# Tuning a nanobody against a bacterial ferredoxin-type protein

The target is a bacterial protein containing a 4Fe-4S ferredoxin-type domain, and the sequence here may be just one domain of it. The binder, a nanobody, sits on a site made of strand residues and neighbouring loops.

Target sequence: MQLKMPWIDRALCKRELDCKAALNCKKKAFHVQPASMDEPGLAAEFPLIDLEECKRCGDCEKACANHAVKMI

Starting nanobody: EVQLVESGGGVVQPGGSLRLSCAASGSIRSSDNLAWYRQAPGKQRELVALIVGESHIYSADSVKGRFTISRVNAKDTVYLQMNSLRPEDTALYYCYMERYRRGILYDYWGQGTLVTVSS

Backbone model:
């Protein structure tokens, strides 16, 4: 079985600027940006995950209250 | 752009099998991520199975061992083989694709195919 990787379930992700998965990632592998550069304060874009920085620890899955981050 | 059209849904008895198909109007790239979601009436849409690129496969615990996602790039088609169906598998099943273009993640959804598991 391959080492599990984090994946964003876009049906569950609420696109929050203060994404808890991103805030709790010690390797800073999650990148969150506002949804519109012309309208700051709107919902964020879906997070992008840098799998080269990610250590596959699973903290992001535990941190997301929406259960949108899955270790697959 | 890409349009996804599901087929193969229907009514089946508990314990039965169905194979869902999803045809993509554009080419499926080897780097695309492909999935099946389902939504039962009054419930939140949930991930059923995912294939990342060509080979990394994930299935939800509720369907693990019973449902298998596969892709045939030459046919631009994604499949969901559903075995040992249960009444709780009754839902509208959606095909889903993720594609990165210049660092931006795009998602594409089909309109769904209905699966009803009933005696």
């Amino acid at each position: 079985m391959q080492l599990k990787m984090p994946w964003i379930d876009r049906a569950l992700c609420k696109r929050e600027l203060d994404c808890k998965a991103a805030l709790n990632c010690k390797k800073k592998a999650f990148h969150v940006q506002p949804a519109s550069m012309d309208e700051p304060g709107l919902a964020a874009e879906f997070p992008l995950i840098d799998l080269e920085e990610c250590k596959r620890c699973g903290d992001c899955e535990k941190a997301c209250a929406n259960h949108a981050v899955k270790m697959i | 752009e890409v349009q996804l059209v599901e087929s193969g849904g229907g009514v089946v008895q508990p314990g039965g099998s169905l194979r869902l198909s999803c045809a993509a109007s554009g080419s499926i790239r080897s780097s695309d991520n492909l999935a099946w979601y389902r939504q039962a009436p009054g419930k939140q849409r949930e991930l059923v199975a995912l294939i990342v690129g060509e080979s990394h496969i994930y299935s939800a615990d509720s369907v693990k061992g019973r449902f298998t996602i596969s892709r045939v790039n030459a046919k631009d088609t994604v499949y969901l083989q559903m075995n040992s169906l249960r009444p709780e598998d009754t839902a509208l099943y959606y095909c889903y694709m993720e594609r990165y273009r210049r660092g931006i993640l795009y998602d594409y959804w089909g309109q769904g195919t209905l699966v009803t598991v009933s005696s």

Numbering runs sequentially along each chain, with no antibody scheme applied. All structures and outcomes here are computational predictions, with nothing measured experimentally.

At the start, the binder's framework Leu47, CDR2 Leu50 and CDR3 Glu98 surround target Trp7. Framework Tyr37 hydrogen-bonds to target Asp9. CDR2 also covers target Met5, Lys70 and Ile72, while CDR3 reaches target Arg10 and Leu48. Each trial modifies the parent sequence, meaning the best design so far.

## Trial 1: Tyr96Gln and Glu98Pro

Bearing Tyr96Gln and Glu98Pro, the binder is predicted to bind less strongly, so the parent sequence stays. In CDR3, Glu98 hydrogen-bonds to target Trp7, while Tyr96 grazes target Trp7 and Arg10. The variant cannot be placed reliably. Proline cannot make that side-chain hydrogen bond and may distort the backbone, though losing the aromatic ring could also matter.

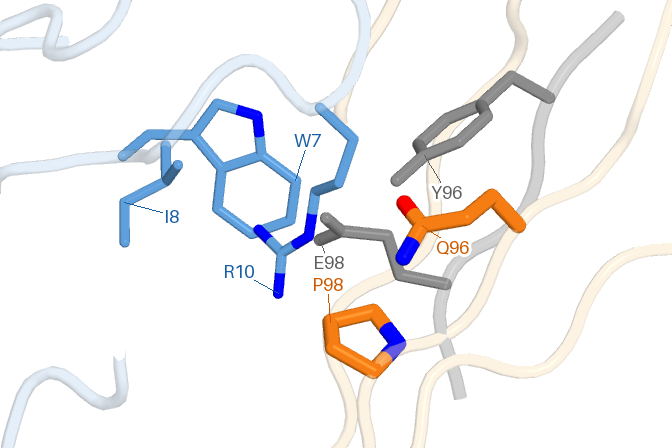
Tyr96Gln and Glu98Pro near target Trp7 and Arg10, with old side chains gray, new ones orange and target residues blue. Only one of the repeated predictions is pictured each time, with dashes for its possible hydrogen bonds; the text counts only contacts that most of the models share.

## Trial 2: His56Ile, Tyr58Trp and Asp107Gln

Taken together, His56Ile, Tyr58Trp and Asp107Gln are predicted to tighten binding, and all three are carried forward. In CDR2, Ile56 gives up histidine's hydrogen bonds to target Gln2 and the Ile72 backbone, but lies against Met5 as well as Ile72. Trp58 covers target Lys70 and Ile72 as tyrosine did, and Gln107 in CDR3 only brushes the target. Elsewhere, binder Trp109 picks up target Ala11 and binder Val52 loses Met5. A better hydrophobic match is plausible, but no single mutation can claim the gain.

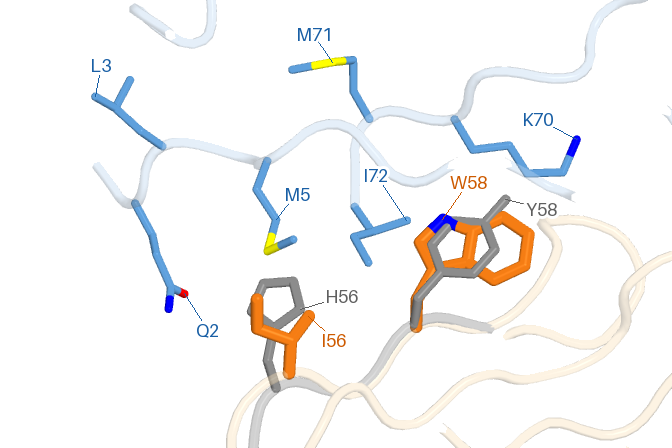
His56Ile and Tyr58Trp beside target Gln2, Met5, Lys70 and Ile72.

## Trial 3: Leu50Pro and Tyr100Phe

With Leu50Pro and Tyr100Phe, the binder ends up binding far worse in the prediction, and neither is kept. Leu50 bridges target Trp7 and Ile72, whereas Tyr100 in CDR3 only skims target Leu48. No dependable complex emerges. I suspect the proline, which shortens the side chain and removes a backbone NH, but the pair does not separate the two effects.

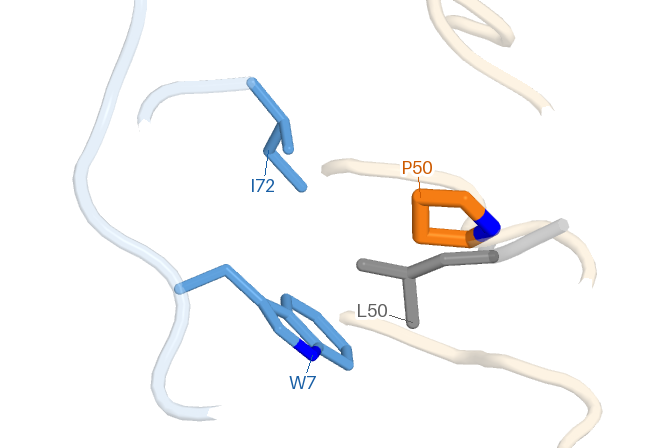
Leu50Pro with target Trp7 and Ile72.

## Trial 4: Val52Asp and Gln107His

The Val52Asp and Gln107His variant's predicted affinity sinks far below that of the parent sequence, which stands. Both original residues make only glancing contact, Val52 with target Trp7 and Ile72, and Gln107 with target Arg10 and Phe46. Those contacts hardly explain the loss, and the variant's placement is uncertain. A carboxylate beside the hydrophobic patch under CDR2 may be costly to desolvate.

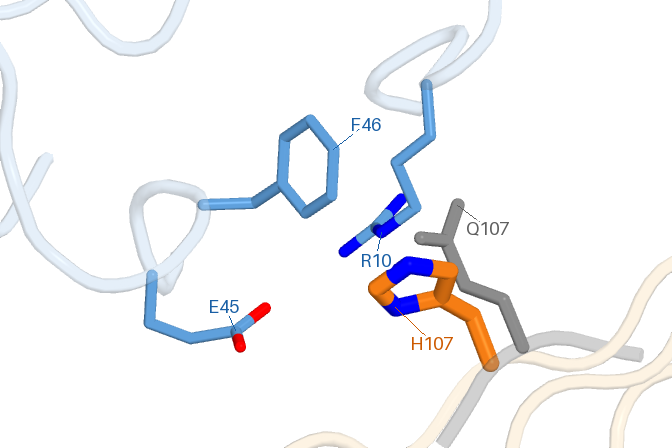
Gln107His near target Arg10, Glu45 and Phe46.

## Trial 5: Asn33Ser and Gly103Trp

For Asn33Ser and Gly103Trp, the modelled interface binds better, and both join the parent sequence. In CDR1, Asn33 scarcely reaches target Trp7, but the smaller serine rests against it and forms a hydrogen bond. In CDR3, Gly103 has no lasting contact, whereas tryptophan spreads over target Leu48 and Asp50. Binder Tyr96 also closes on target Trp7 and binder Leu47 on Asp9, although binder Trp109 loses Ala11. Either mutation, or both, could supply the gain.

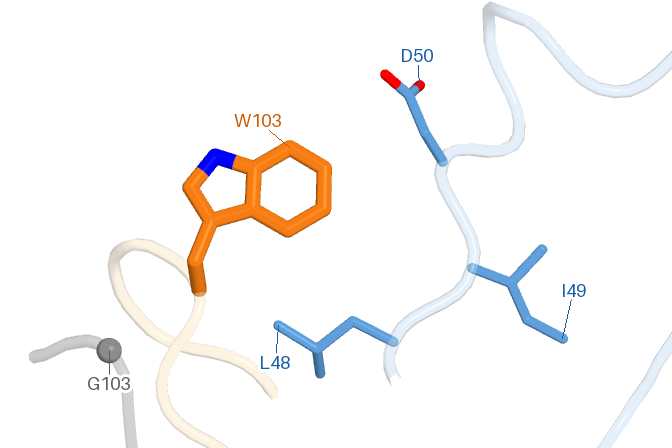
Gly103Trp beside target Leu48, Ile49 and Asp50.

## Trial 6: Leu50Asp and Leu105Phe

Carrying Leu50Asp and Leu105Phe, the binder is expected to bind far less strongly, and the pair is dropped. Leu105 in CDR3 normally lies against target Arg10 and Phe46, and Leu50 against target Trp7 and Ile72. The variant finds no convincing binding mode. Aspartate would put charge against nonpolar surface, and phenylalanine may crowd its own site.

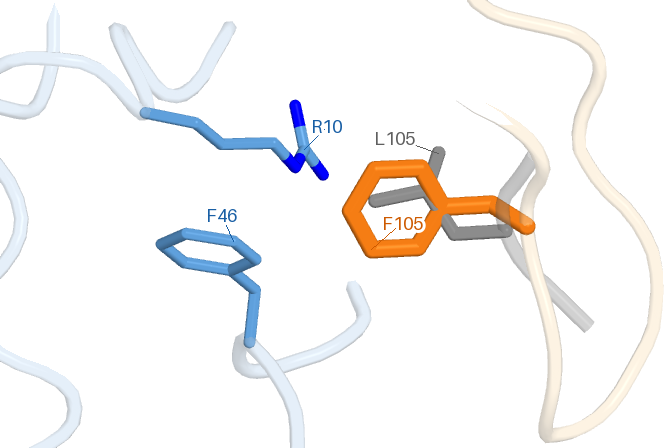
Leu105Phe near target Arg10 and Phe46, with the variant superimposed on the parent's pose.

## Trial 7: Leu50Gly and Tyr100Trp

As a pair, Leu50Gly and Tyr100Trp are predicted to bind much less tightly than the parent sequence, which is retained. Glycine removes the side chain spanning target Trp7 and Ile72. Tyr100 by now hydrogen-bonds to target Arg10 and leans on Leu48, an arrangement that a bulkier ring without a hydroxyl may not reproduce. With no trustworthy geometry for the variant, both explanations remain inferences.

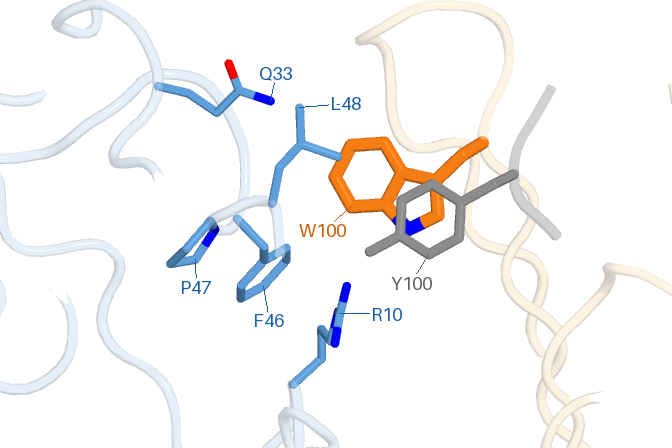
Tyr100Trp among target Arg10, Phe46 and Leu48.

## Trial 8: Ile56Asn

As for Ile56Asn, the binder is computed to bind about as well as before, and Ile56 stays. Asparagine keeps the contact with target Ile72 but loses the one with Met5. This CDR2 position therefore seems to tolerate a polar residue, which cautions against crediting isoleucine alone for trial 2.

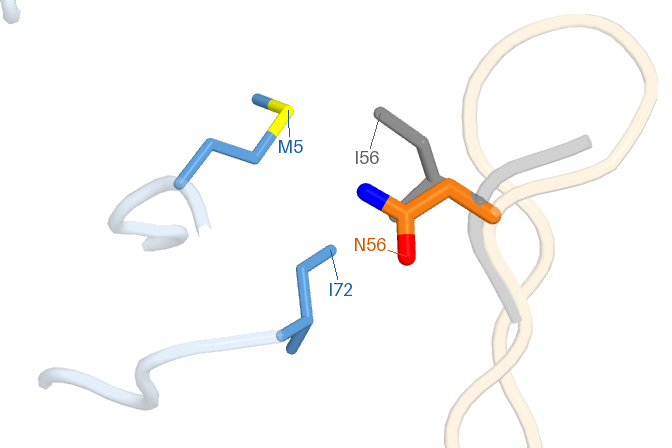
Ile56Asn beside target Met5 and Ile72.

## Trial 9: Trp103Val and Leu105Met

The Trp103Val and Leu105Met variant's computed affinity falls below that of the parent sequence, so it is set aside. Valine loses the tryptophan's hold on target Leu48 and Asp50, and methionine keeps target Arg10 but not Phe46. Binder Gln107 gains contact with Arg10, while binder Ser33 disengages from Trp7. Valine is probably too short to reach, although the losses extend beyond its site.

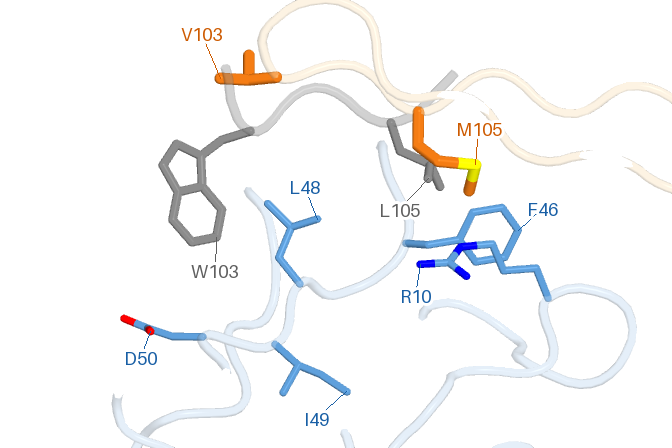
Trp103Val and Leu105Met with target Arg10, Phe46, Leu48 and Asp50.

## Trial 10: Ser33Asn, Trp58Tyr and Gln107Asp

For Ser33Asn, Trp58Tyr and Gln107Asp, all returns to starting residues, the predicted interface binds far worse, and the parent sequence holds. The mutations remove the serine bonded to target Trp7, shrink the ring over target Lys70 and Ile72, and restore a charge at the rim. The variant has no reliable docked arrangement, so I cannot apportion the loss.

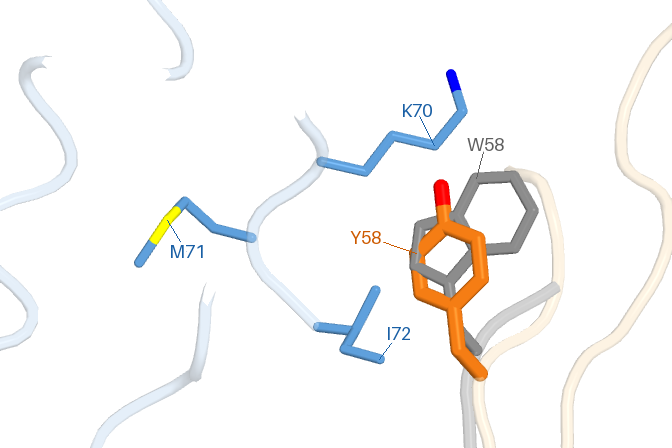
Trp58Tyr beside target Lys70, Met71 and Ile72.

## Trial 11: Leu50Phe

Bearing Leu50Phe, the binder is predicted to bind far less strongly, so leucine remains. This single change leaves the complex poorly defined. Phenylalanine is hydrophobic too, which suggests that the space by target Trp7 and Ile72 selects for shape, accepting a branched aliphatic chain but not a larger, rigid ring.

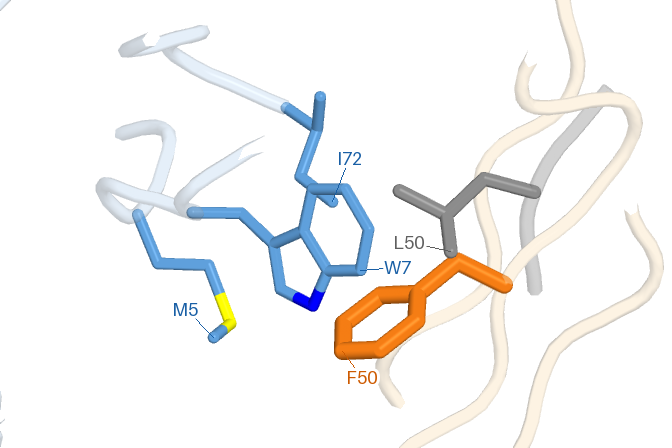
Leu50Phe with target Met5, Trp7 and Ile72.

## Trial 12: Tyr100Glu

Taken alone, Tyr100Glu is predicted to bind more tightly, and the variant becomes the parent sequence. Glutamate keeps the contact with target Leu48 but loses tyrosine's hydrogen bond to target Arg10, so direct contacts do not explain the gain. A negative charge in the neighbourhood of that arginine may help at longer range.

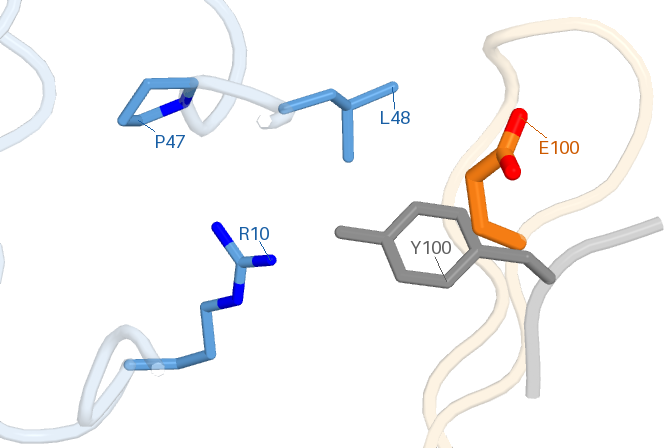
Tyr100Glu near target Arg10, Pro47 and Leu48.

## Trial 13: Ser33Asn, Trp58Tyr and Trp103Gly

With Ser33Asn, Trp58Tyr and Trp103Gly, predicted binding ends up worse, and none is adopted. Asn33 loses serine's hydrogen bond and close fit to target Trp7, although binder Glu98 picks up a bond to that residue. Glycine gives up tryptophan's coverage of target His31, Leu48 and Asp50, merely grazing Leu48. Tyr58 still covers target Lys70 and Ile72, so positions 33 and 103 are the likelier causes. Binder Leu50, Tyr96 and Glu98 also lose some packing.

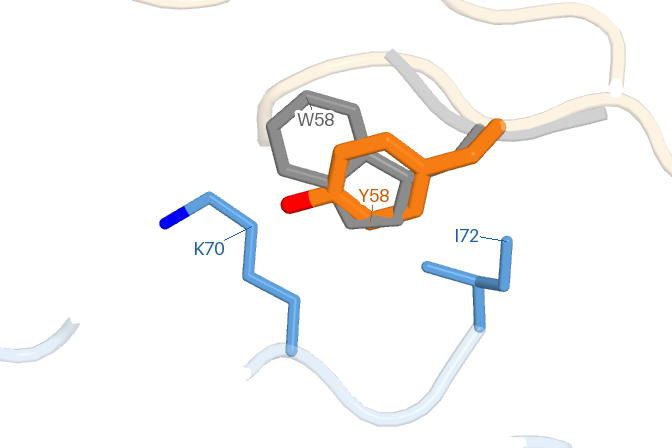
Trp58Tyr with target Lys70 and Ile72.

## Trial 14: Ser33Leu and Leu50Lys

The Ser33Leu and Leu50Lys variant's expected affinity drops far below that of the parent sequence, and it is discarded. Both original residues touch target Trp7. Leucine cannot supply serine's hydrogen bond, and lysine would bring a charge to the nonpolar contact with target Trp7 and Ile72. Either could account for the lack of a well-defined complex.

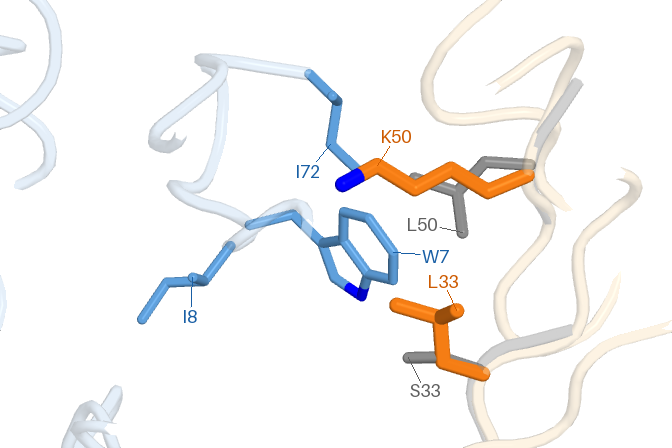
Ser33Leu and Leu50Lys near target Trp7, Ile8 and Ile72, with the variant overlaid on the parent's pose.

## Trial 15: Ile104Pro

For Ile104Pro, the modelled interface binds far worse, so isoleucine is kept. Ile104 only brushes target Leu48, and proline only brushes target Glu45, but their CDR3 neighbours rearrange. Binder Trp103 leaves target His31 and picks up Gln33 and Glu45, while binder Glu100 loses Leu48. In CDR2, Val52 also loses target Met5. Proline probably reshapes the loop that presents the contacting side chains.

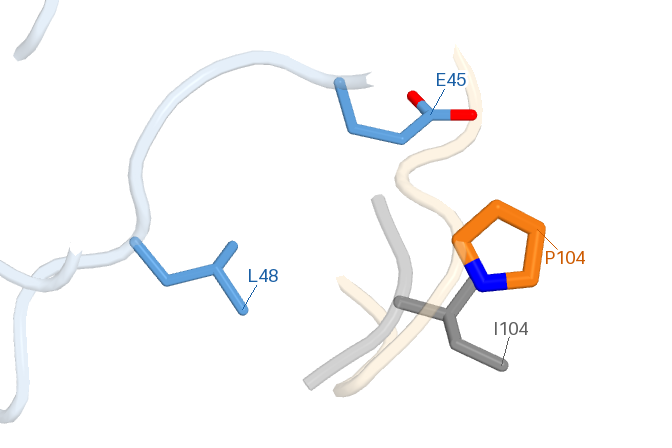
Ile104Pro near target Glu45 and Leu48.

## Trial 16: Leu50Val, Trp103Phe and Leu105Arg

Carrying Leu50Val, Trp103Phe and Leu105Arg, the binder is computed to bind far less strongly, leaving the parent sequence unchanged. Val50 reaches target Trp7 but no longer Ile72, and Phe103 keeps none of tryptophan's contacts. Arg105 retains target Leu48 and hydrogen-bonds to the Pro47 backbone, but loses Phe46 and sits close to target Arg10, where repulsion is likely. Binder Ser33 loses its hydrogen bond and Val52 its packing, so the cause may be shared.

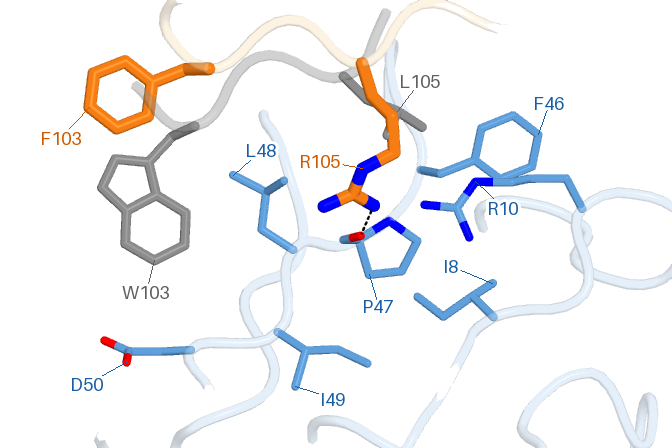
Leu105Arg and Trp103Phe with target Arg10, Phe46, Pro47, Leu48 and Asp50.

## Trial 17: Arg102His

On its own, Arg102His is predicted to bind about as tightly as the parent sequence, which keeps arginine. Neither side chain makes a persistent contact with the target, so this CDR3 position probably contributes little directly.

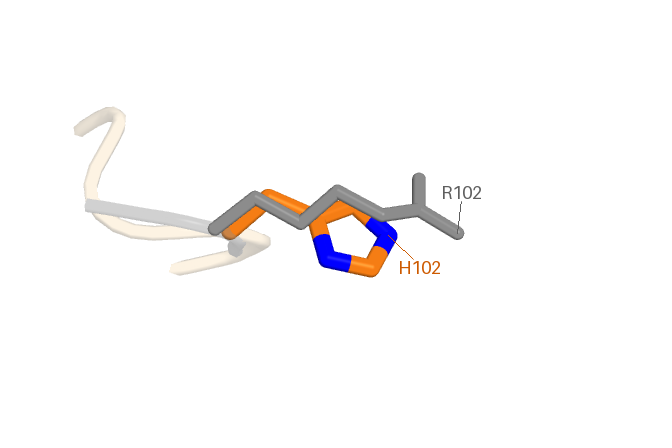
Arg102His, with no target residue close enough to draw.

## Trial 18: Leu50Thr and Leu105Ala

As for Leu50Thr and Leu105Ala, the binder ends up binding worse in the prediction, and neither is retained. Thr50 only skims target Trp7 and Ile72, while Ala105 keeps target Arg10 and Leu48 but loses Phe46. Binder Ser33 and Glu98 also lose their grip on Trp7. New contacts from binder Ile104 to target Glu45 and binder Gln107 to Arg10 apparently do not compensate for the smaller side chains.

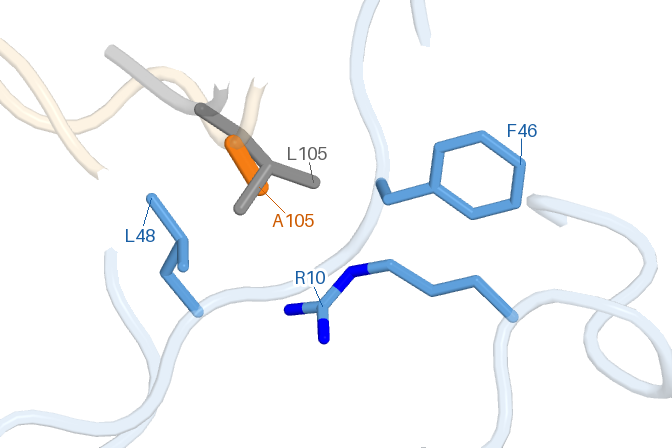
Leu105Ala beside target Arg10, Phe46 and Leu48.

## What this target wants from a binder

The best design comes from trial 12 and carries Asn33Ser, His56Ile, Tyr58Trp, Tyr100Glu, Gly103Trp and Asp107Gln. It is predicted to bind far better than the starting nanobody, with moderate confidence in the modelled interface.

Final nanobody: EVQLVESGGGVVQPGGSLRLSCAASGSIRSSDSLAWYRQAPGKQRELVALIVGESIIWSADSVKGRFTISRVNAKDTVYLQMNSLRPEDTALYYCYMERERRWILYQYWGQGTLVTVSS

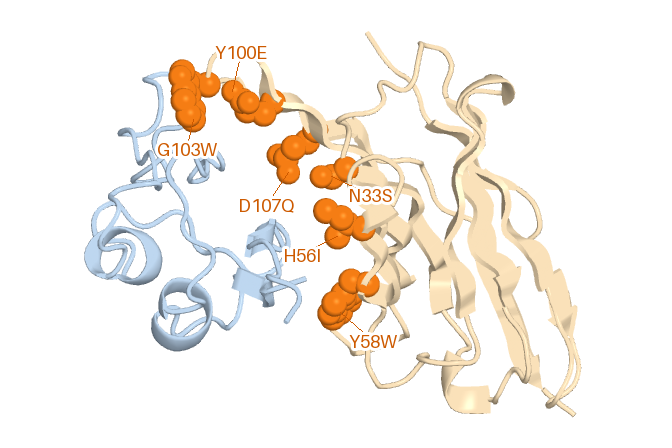
The final complex, with the target pale blue, the binder pale orange and side chains that differ from the start as orange spheres.

The predictions favor a close fit around target Trp7 and Ile72, bridged by leucine at binder position 50. Every variant replacing that leucine fares worse, although only phenylalanine is tested alone. Binder Leu47, Tyr96, Glu98 and a small hydrogen-bonding serine at 33 complete the setting for Trp7. Alongside, binder Val52, Ile56 and Trp58 cover target Met5, Lys70 and Ile72, while Tyr37 bonds to target Asp9.

In CDR3, the predictions favor a large ring at 103 to reach target His31, Leu48 and Asp50, and leucine at 105 against target Arg10, Phe46 and Leu48. Like the preference for Ser33, these rest on combined mutations. Glutamate is preferred to tyrosine at 100, and binder Glu98 forms a salt bridge with target Arg10.

Position 56 tolerates asparagine, and 102 tolerates histidine. The predictions argue against proline at 104 and, less directly, against charge at 50 or 52, proline at 50 or 98, smaller side chains at 103 or 105, and a positive residue next to target Arg10.